Substitutions in a helical minibinder against an NTF2 fold protein

The target is an NTF2 fold domain-containing protein from Microvirga aerophila, possibly a single domain of it: MTSSALAQVPAEVEACRLSGLTALKERSPSIEHLTFDMESLAISKANTRVEDTPIRMVIMGEAYLQREKSDKPNRFVCLVSDKGKVVLTFFTEQ

The starting binder is a minibinder of 93 residues: SFEEYYEYLIDFIEEAKEKGLDITEEDIEEFKEEAKEIDNPEELAEFAIDFFEEALEKSEKEGKASKYLKAFVTAVKIFIEVMKTMYENAKNN

Here is the predicted structure of the unmutated complex.
Amino acid sequence: MTSSALAQVPAEVEACRLSGLTALKERSPSIEHLTFDMESLAISKANTRVEDTPIRMVIMGEAYLQREKSDKPNRFVCLVSDKGKVVLTFFTEQ
Amino acid sequence: SFEEYYEYLIDFIEEAKEKGLDITEEDIEEFKEEAKEIDNPEELAEFAIDFFEEALEKSEKEGKASKYLKAFVTAVKIFIEVMKTMYENAKNN
Repeated sequence: MTSSALAQVPAEVEACRLSGLTALKERSPSIEHLTFDMESLAISKANTRVEDTPIRMVIMGEAYLQREKSDKPNRFVCLVSDKGKVVLTFFTEQ
Repeated sequence: SFEEYYEYLIDFIEEAKEKGLDITEEDIEEFKEEAKEIDNPEELAEFAIDFFEEALEKSEKEGKASKYLKAFVTAVKIFIEVMKTMYENAKNN
């Protein structure tokens, strides 16, 4: 038994960060770090599907791509399945 | 604020266009003009969902709607509903 219920939300947020970083590197290999603005995060339960995969949680907010140290954060949306796996993460540029 | 919700929607429309959804610059300008007259989060969400659904339908008709684009539009619709709820709550406070 590795964690208490108090850590459950941070685990999904960390999964989103890691999955998002992987996805960003596929498009822009120079990106090495992804940092979420923790105060910008909105976490909501969902009861819907993406194709055949049930979505349980939506995490959204603002993120910084450390390579550029941009003046403007990117916005992201992260969809988490009922098994706690990240199904889809997408980002916008401002 | 409501203006921030509008700006999020514009950002996601532009990203959808970059990902290959059938959205023209003219479509974006039309969305901007109509959306600016909407000051109700529920109405704006419905308008935005309709916009994405129409664009996806056009892409499907042209054979350009991949499983990824369908999943992307579904994700954006979820985002729109969550943002609607957040701004409705902020409006009441």

The site lies mostly on the target's β-strands. These present nonpolar side chains such as Val50, Val58, Met60, Val77, Leu79, Val87, Leu88 and Phe90, along with polar ones such as Ser44, Thr48, Glu62 and Arg75. Loops contribute Glu51 and Thr92, and a helix contributes Arg27.

All structures and changes in binding described here are computed, and none has been confirmed by measurement. Each step is compared with the reference, the best design up to that point. The first reference is the starting binder, which cannot be placed on the target with confidence.

The first step is Met86Leu, in helix 4 of the binder. No effect on affinity is expected. One nonpolar side chain replaces another, and the position of the binder stays uncertain, so there are no reliable contacts to compare. Met86 is retained.

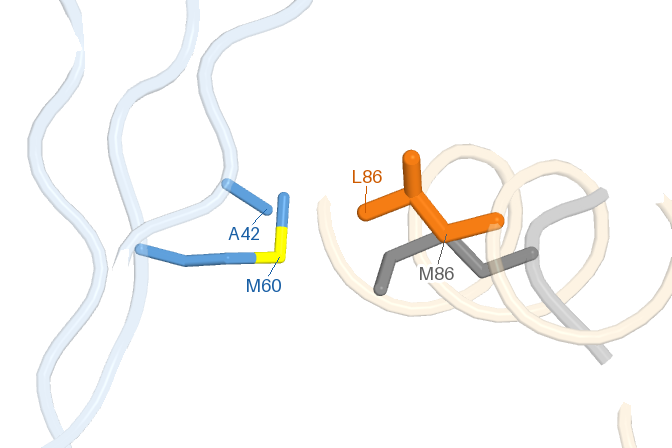
Met86Leu near target Ala42 and Met60, with the old side chain in gray, the new one in orange and target residues in blue. Only one of the repeated predictions is pictured each time, with dashes for its possible hydrogen bonds; the text goes by what most predictions agree on, which may be fewer bonds.

The next step is Phe72Leu, also in helix 4. Predicted binding strength is higher than for the reference. The binder now takes up a defined position, with Leu72 against target Phe90. A smaller, more flexible side chain may fit beside that ring more easily, although the earlier model is too uncertain to show what Phe72 was doing. This variant becomes the reference.

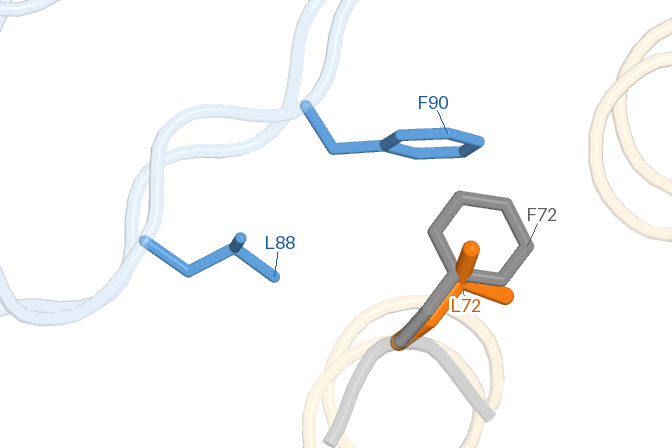
Phe72Leu with target Leu88 and Phe90.

Once Asp11Phe/Ala75Glu is introduced, predicted binding becomes much weaker. In the reference, binder Asp11 in helix 1 forms a salt bridge with target Arg75, and binder Ala75 in helix 4 rests on target Leu79. The variant has no dependable placement. Phenylalanine cannot make the salt bridge, and glutamate brings bulk and charge to a nonpolar surface. Either could be responsible, and neither is kept.

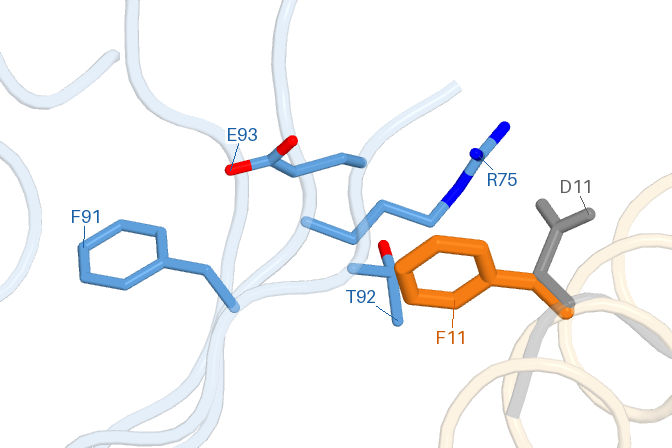
Asp11Phe, laid onto the earlier design's pose, with target Arg75, Phe91, Thr92 and Glu93.

The binder with Glu4Tyr/Tyr8Trp, both in helix 1, is expected to bind about as avidly as the reference. Glu4 has no consistent partner, whereas Tyr4 makes a hydrogen bond to target Glu62. Trp8 keeps the contact of Tyr8 with target Arg75 and also reaches Gly61, while binder Glu15 meets target Phe91. Added contacts do not guarantee a predicted gain, and the reference stands.

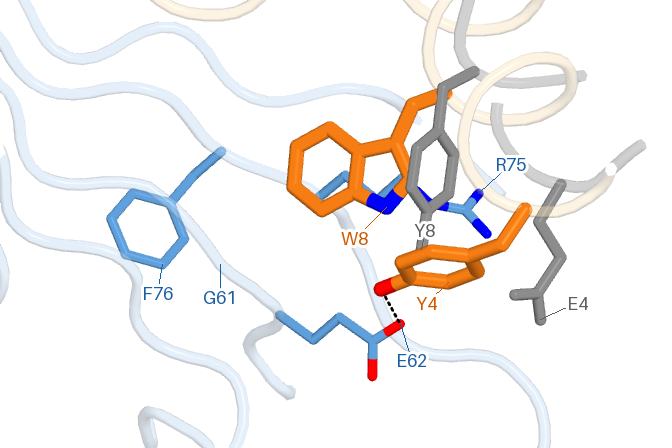
Glu4Tyr/Tyr8Trp with target Gly61, Glu62, Arg75 and Phe76.

Taken alone, Tyr8Trp appears neutral for predicted binding. Both rings lie against target Arg75, as aromatic groups often do with arginine. The larger indole finds no further partner in this model, and Tyr8 stays.

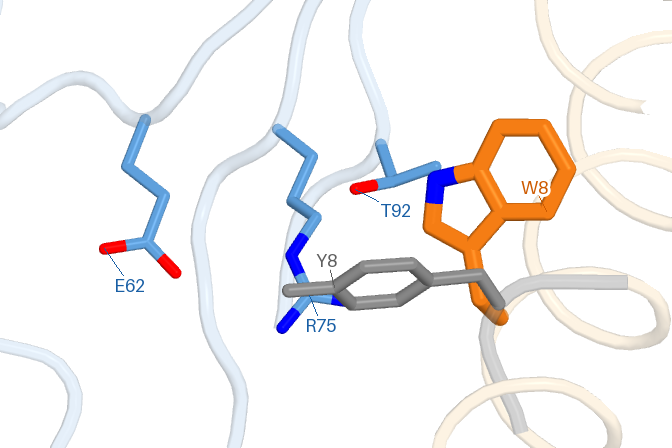
Tyr8Trp with target Glu62, Arg75 and Thr92.

Tyr8Trp/Asp11Glu has essentially no effect on computed binding. Trp8 again lies against target Arg75, and Glu11 preserves the salt bridge that Asp11 makes to the same residue. The flexible arginine seems to accommodate either length of acid. The reference is unchanged.

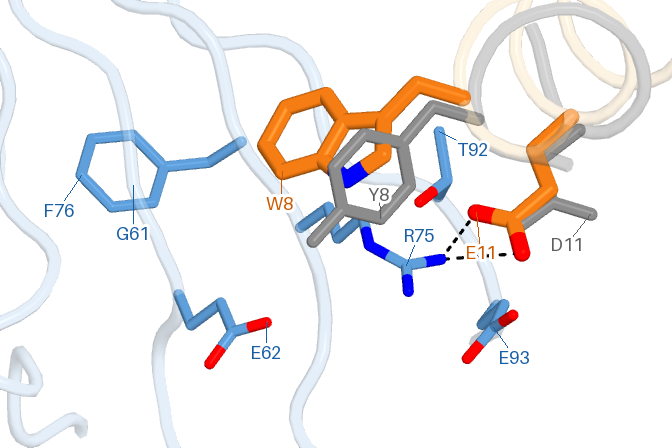
Tyr8Trp/Asp11Glu with target Gly61, Glu62, Arg75 and Thr92.

The next step is Lys67Phe/Ile78Gln, both in helix 4. The predicted effect on affinity is strongly beneficial. Lys67 touches only target Glu51, but Phe67 spreads across Val50, Glu51, Thr53 and Val87. Binder Gln78 keeps the contact of Ile78 with target Val58 and gives up the one with Thr48. Covering the valines with an aromatic ring is a plausible source of the gain, though this step does not separate the two substitutions. Both are carried forward.

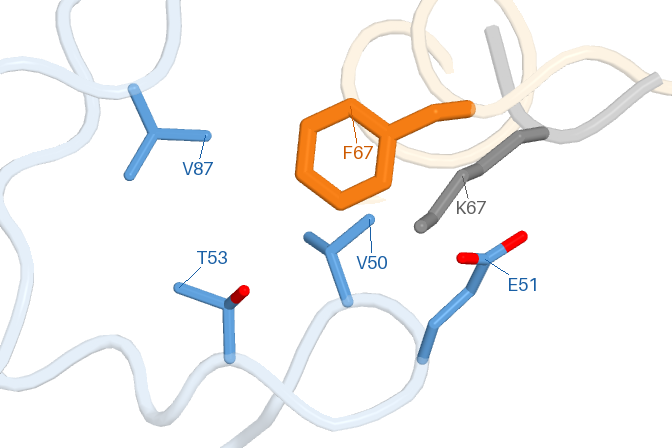
Lys67Phe with target Val50, Glu51, Thr53 and Val87.

For the Tyr8Trp/Ala71Ile variant, computed binding strength is far lower than for the reference. Binder Ala71, in helix 4, sits against target Val50 and Leu88, and Ile71 adds Val87. Trp8 stays on target Arg75 and reaches Met60, but lacks the hydrogen bond that Tyr8 now makes to Arg75. The contacts alone do not account for so large a loss. Because Tyr8Trp was neutral earlier, suspicion falls on the branched isoleucine, which may be too bulky for the helix to seat closely. Neither substitution is kept.

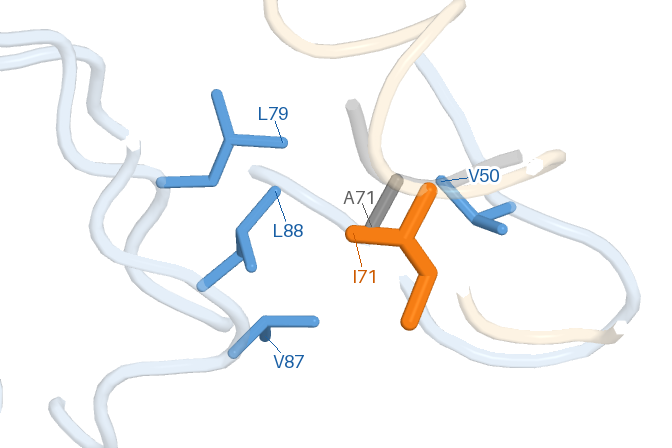
Ala71Ile with target Val50, Leu79, Val87 and Leu88.

With Asp11Glu/Ala71Ile/Ala75Gly in place, the binder is predicted to be a much weaker one. Asp11 only grazes target Thr92 and Gln94 in this reference, while Glu11 forms a salt bridge with Arg75. Gly75 largely gives up the packing of Ala75 on target Val77 and Leu79. Ile71 again reaches target Val87, and binder Phe67 loses its contact there, suggesting that the two compete for space. Ile71 is common to this loss and the previous one, although it has not been tested alone. The reference stands.

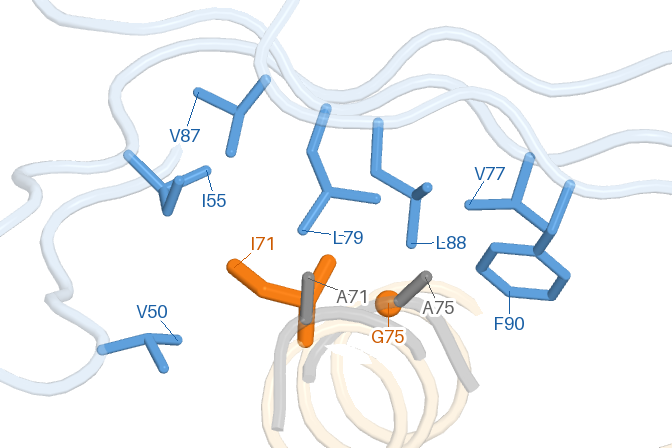
Ala71Ile/Ala75Gly with target Val50, Val77, Leu79, Val87, Leu88 and Phe90.

The binder with Thr74Gln/Ala75Gly should, by the prediction, bind more avidly than the reference. Thr74 lies on target Val50 and Leu79. The longer Gln74 keeps Val50 and extends to Thr48, where its amide makes a hydrogen bond. Gly75 again makes only glancing contact. Elsewhere, binder Gln78 gains a hydrogen bond to the backbone of target Lys45, and binder Glu18 pairs with target Arg27. Binder Glu15 and Phe79 leave target Phe90 and Val77, respectively.

These changes suggest a small shift of the binder that favors polar contacts. Glycine at 75 is evidently compatible with a predicted gain, though the credit cannot be divided. Both substitutions enter the reference.

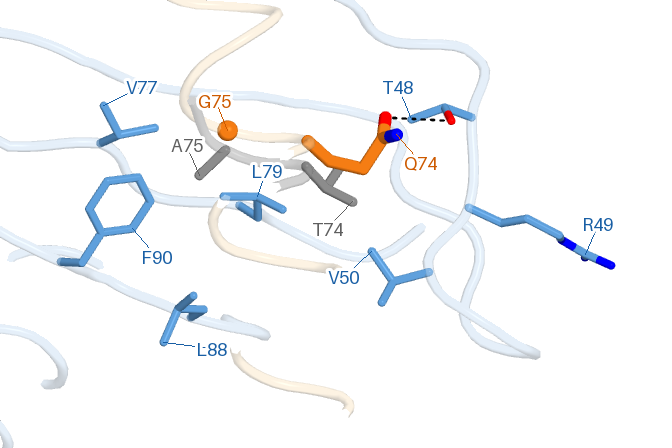
Thr74Gln/Ala75Gly with target Thr48, Val50, Val77, Leu79 and Phe90.

Phe67Met amounts to a large loss for predicted binding. Met67 still touches target Val50 and Glu51 but no longer reaches Thr53 or Val87. Binder Glu18 also loses its salt bridge to target Arg27 and moves away from Glu93. This single substitution shows that the predictions depend on Phe67, probably because a broad, rigid ring covers a patch that the slender chains of methionine and lysine cannot. Phe67 is retained.

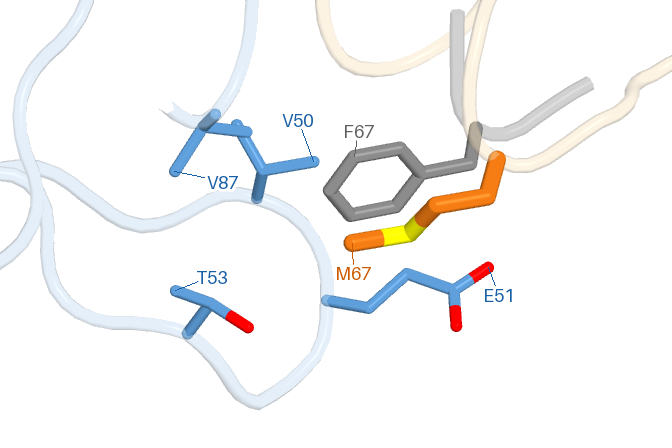
Phe67Met with target Val50, Glu51, Thr53 and Val87.

Gln74Asn/Val76Ala greatly weakens computed binding. In the reference, Gln74 bonds to target Thr48, and binder Val76 in helix 4 lies against target Phe90. The variant cannot be positioned reliably. Asparagine may be too short to reach Thr48, and alanine offers the ring less nonpolar surface, but their separate effects are unknown. Neither is kept.

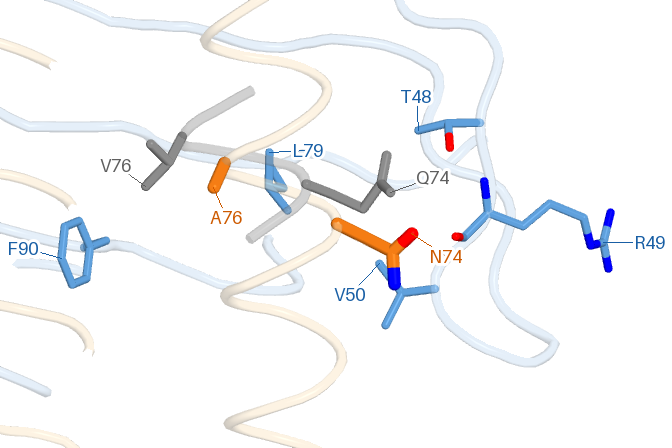
Gln74Asn/Val76Ala with target Thr48, Arg49, Val50, Leu79 and Phe90.

The next step is Glu4Tyr alone. Its computed effect on affinity is beneficial. Neither side chain holds a lasting contact with the target, so direct interactions do not explain the result. Binder Glu18 no longer lies close to the like charge of target Glu93, but that also happened with Phe67Met and is weak evidence of a cause. Tyr4, earlier part of a neutral pair, joins the reference.

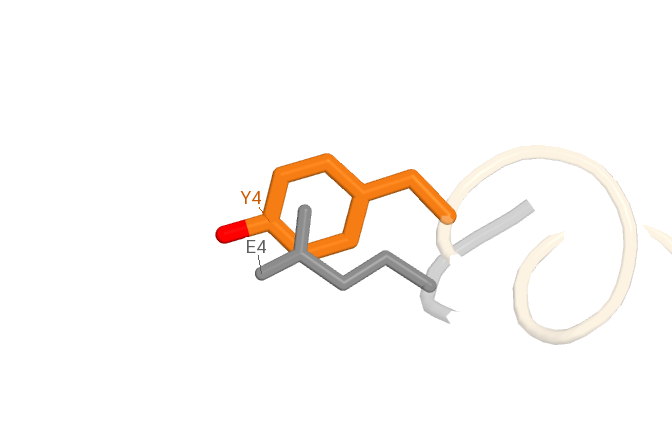
Glu4Tyr, with no target residue close enough to be drawn.

For Asp11Glu, predicted binding strength is about level with the reference. Asp11 here touches target Thr92, and Glu11 keeps that contact while adding a salt bridge to Arg75. An exposed ion pair may repay little more than the cost of shedding water and ordering the side chains. Asp11 stays.

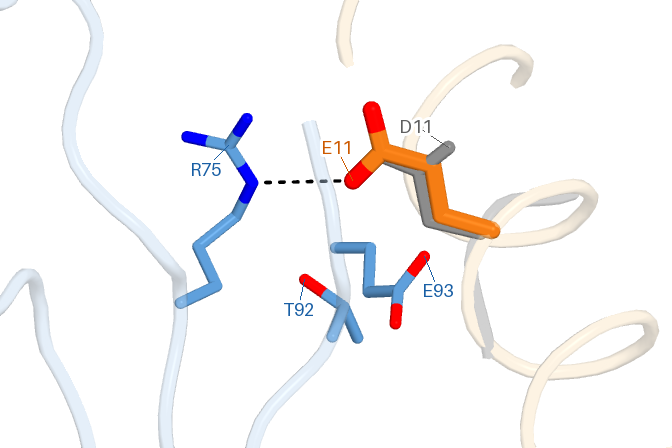
Asp11Glu with target Arg75, Thr92 and Glu93.

Once Tyr8Trp/Phe12Ile/Leu72Lys is introduced, the binder is modelled as a tighter one. Tyr8 contacts only target Arg75, whereas Trp8 also covers Met60, Gly61 and Thr92 and makes a hydrogen bond to Thr92. Binder Phe12 spans target Val77, Phe90 and Thr92, and Ile12 retains just Thr92. Lys72 lies against target Phe90 as Leu72 did, presumably using its aliphatic stem. Binder Tyr4 now bonds to target Glu62, Glu15 meets target Thr92, and Gln78 meets target Ala46. Binder Asp11 and Val76 lose their contacts with target Thr92 and Phe90, respectively.

Tryptophan at 8 has brought no predicted gain before, so a smaller neighbor at 12 may be what lets it settle. No variant isolates that effect, and all three substitutions are carried forward.

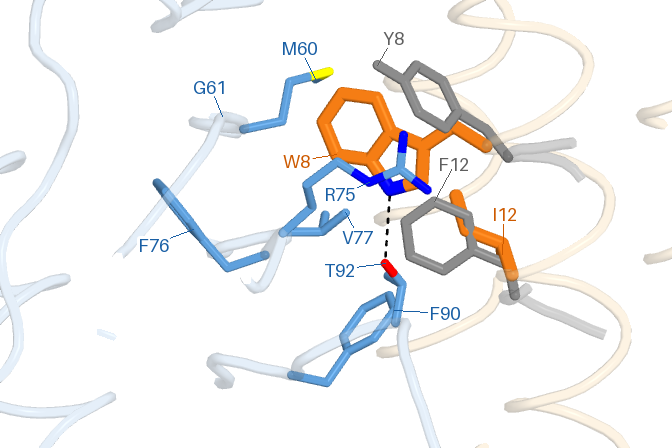
Tyr8Trp/Phe12Ile with target Met60, Gly61, Arg75, Val77, Phe90 and Thr92.

The binder with Glu18Lys/Gln74Lys is expected to bind far less avidly than the reference. Glu18, in helix 1, only brushes target Gln94 at this stage, while Gln74 still bonds to target Thr48 and lies against Val50. The variant has no trustworthy placement. Lys74 would exchange a neutral amide for a charge beside a nonpolar surface, and Lys18 might be repelled by target Arg27. Neither explanation is tested separately, and the reference stands.

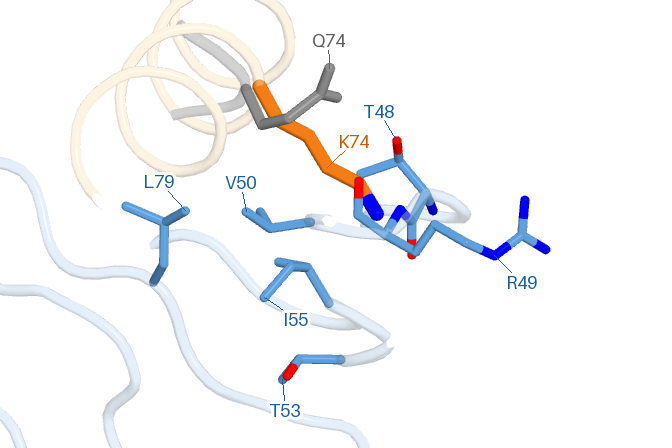
Gln74Lys, laid onto the earlier design's pose, with target Thr48, Arg49, Val50, Thr53 and Leu79.

The best design is therefore the one completed by Tyr8Trp/Phe12Ile/Leu72Lys. It has a confidently modelled interface and far better predicted binding than the start. It carries Glu4Tyr/Tyr8Trp/Phe12Ile/Lys67Phe/Leu72Lys/Thr74Gln/Ala75Gly/Ile78Gln: SFEYYYEWLIDIIEEAKEKGLDITEEDIEEFKEEAKEIDNPEELAEFAIDFFEEALEKSEKEGKASFYLKAKVQGVKQFIEVMKTMYENAKNN

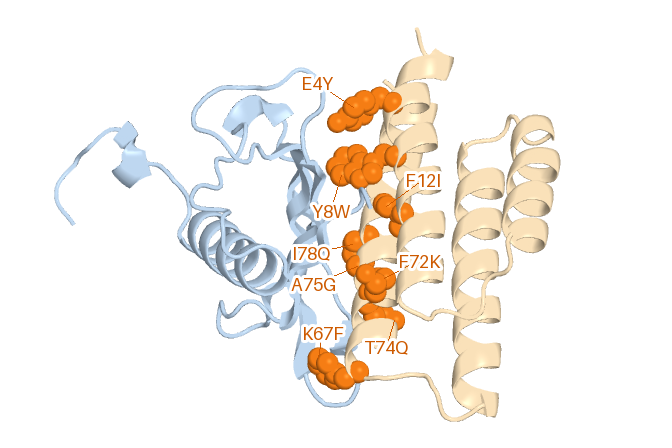
The whole final complex, with the target in pale blue, the binder in pale orange and side chains that differ from the start as orange spheres.

Against this target, the predictions favor a binder whose helix 4 lies closely along the strands. The best-supported requirement is an aromatic ring at binder position 67, covering target Val50, Glu51, Thr53 and Val87. Next to it they favor a small Ala71 over target Val50 and Leu88, and a flexible leucine or lysine at 72 beside target Phe90. Glutamines at 74 and 78 supply neutral hydrogen-bonding groups, the first for target Thr48 and the second for Ser44 and the Lys45 backbone. Binder Phe79 and Val82 add nonpolar cover for target Met60, and binder Lys70 pairs with target Glu51, though these positions were not varied.

On helix 1, the predictions favor an aromatic residue at 8 against target Arg75, with tryptophan accompanied by Ile12 in the best design. They also favor tyrosine at 4, near target Glu62, and accept either acid at 11, where Asp11 ends up paired with target Arg75.

They disfavor methionine at 67 most clearly. Isoleucine at 71, asparagine or lysine at 74, glutamate at 75, phenylalanine at 11, lysine at 18 and alanine at 76 are also best avoided, with the caution that each was seen only in combination with other substitutions.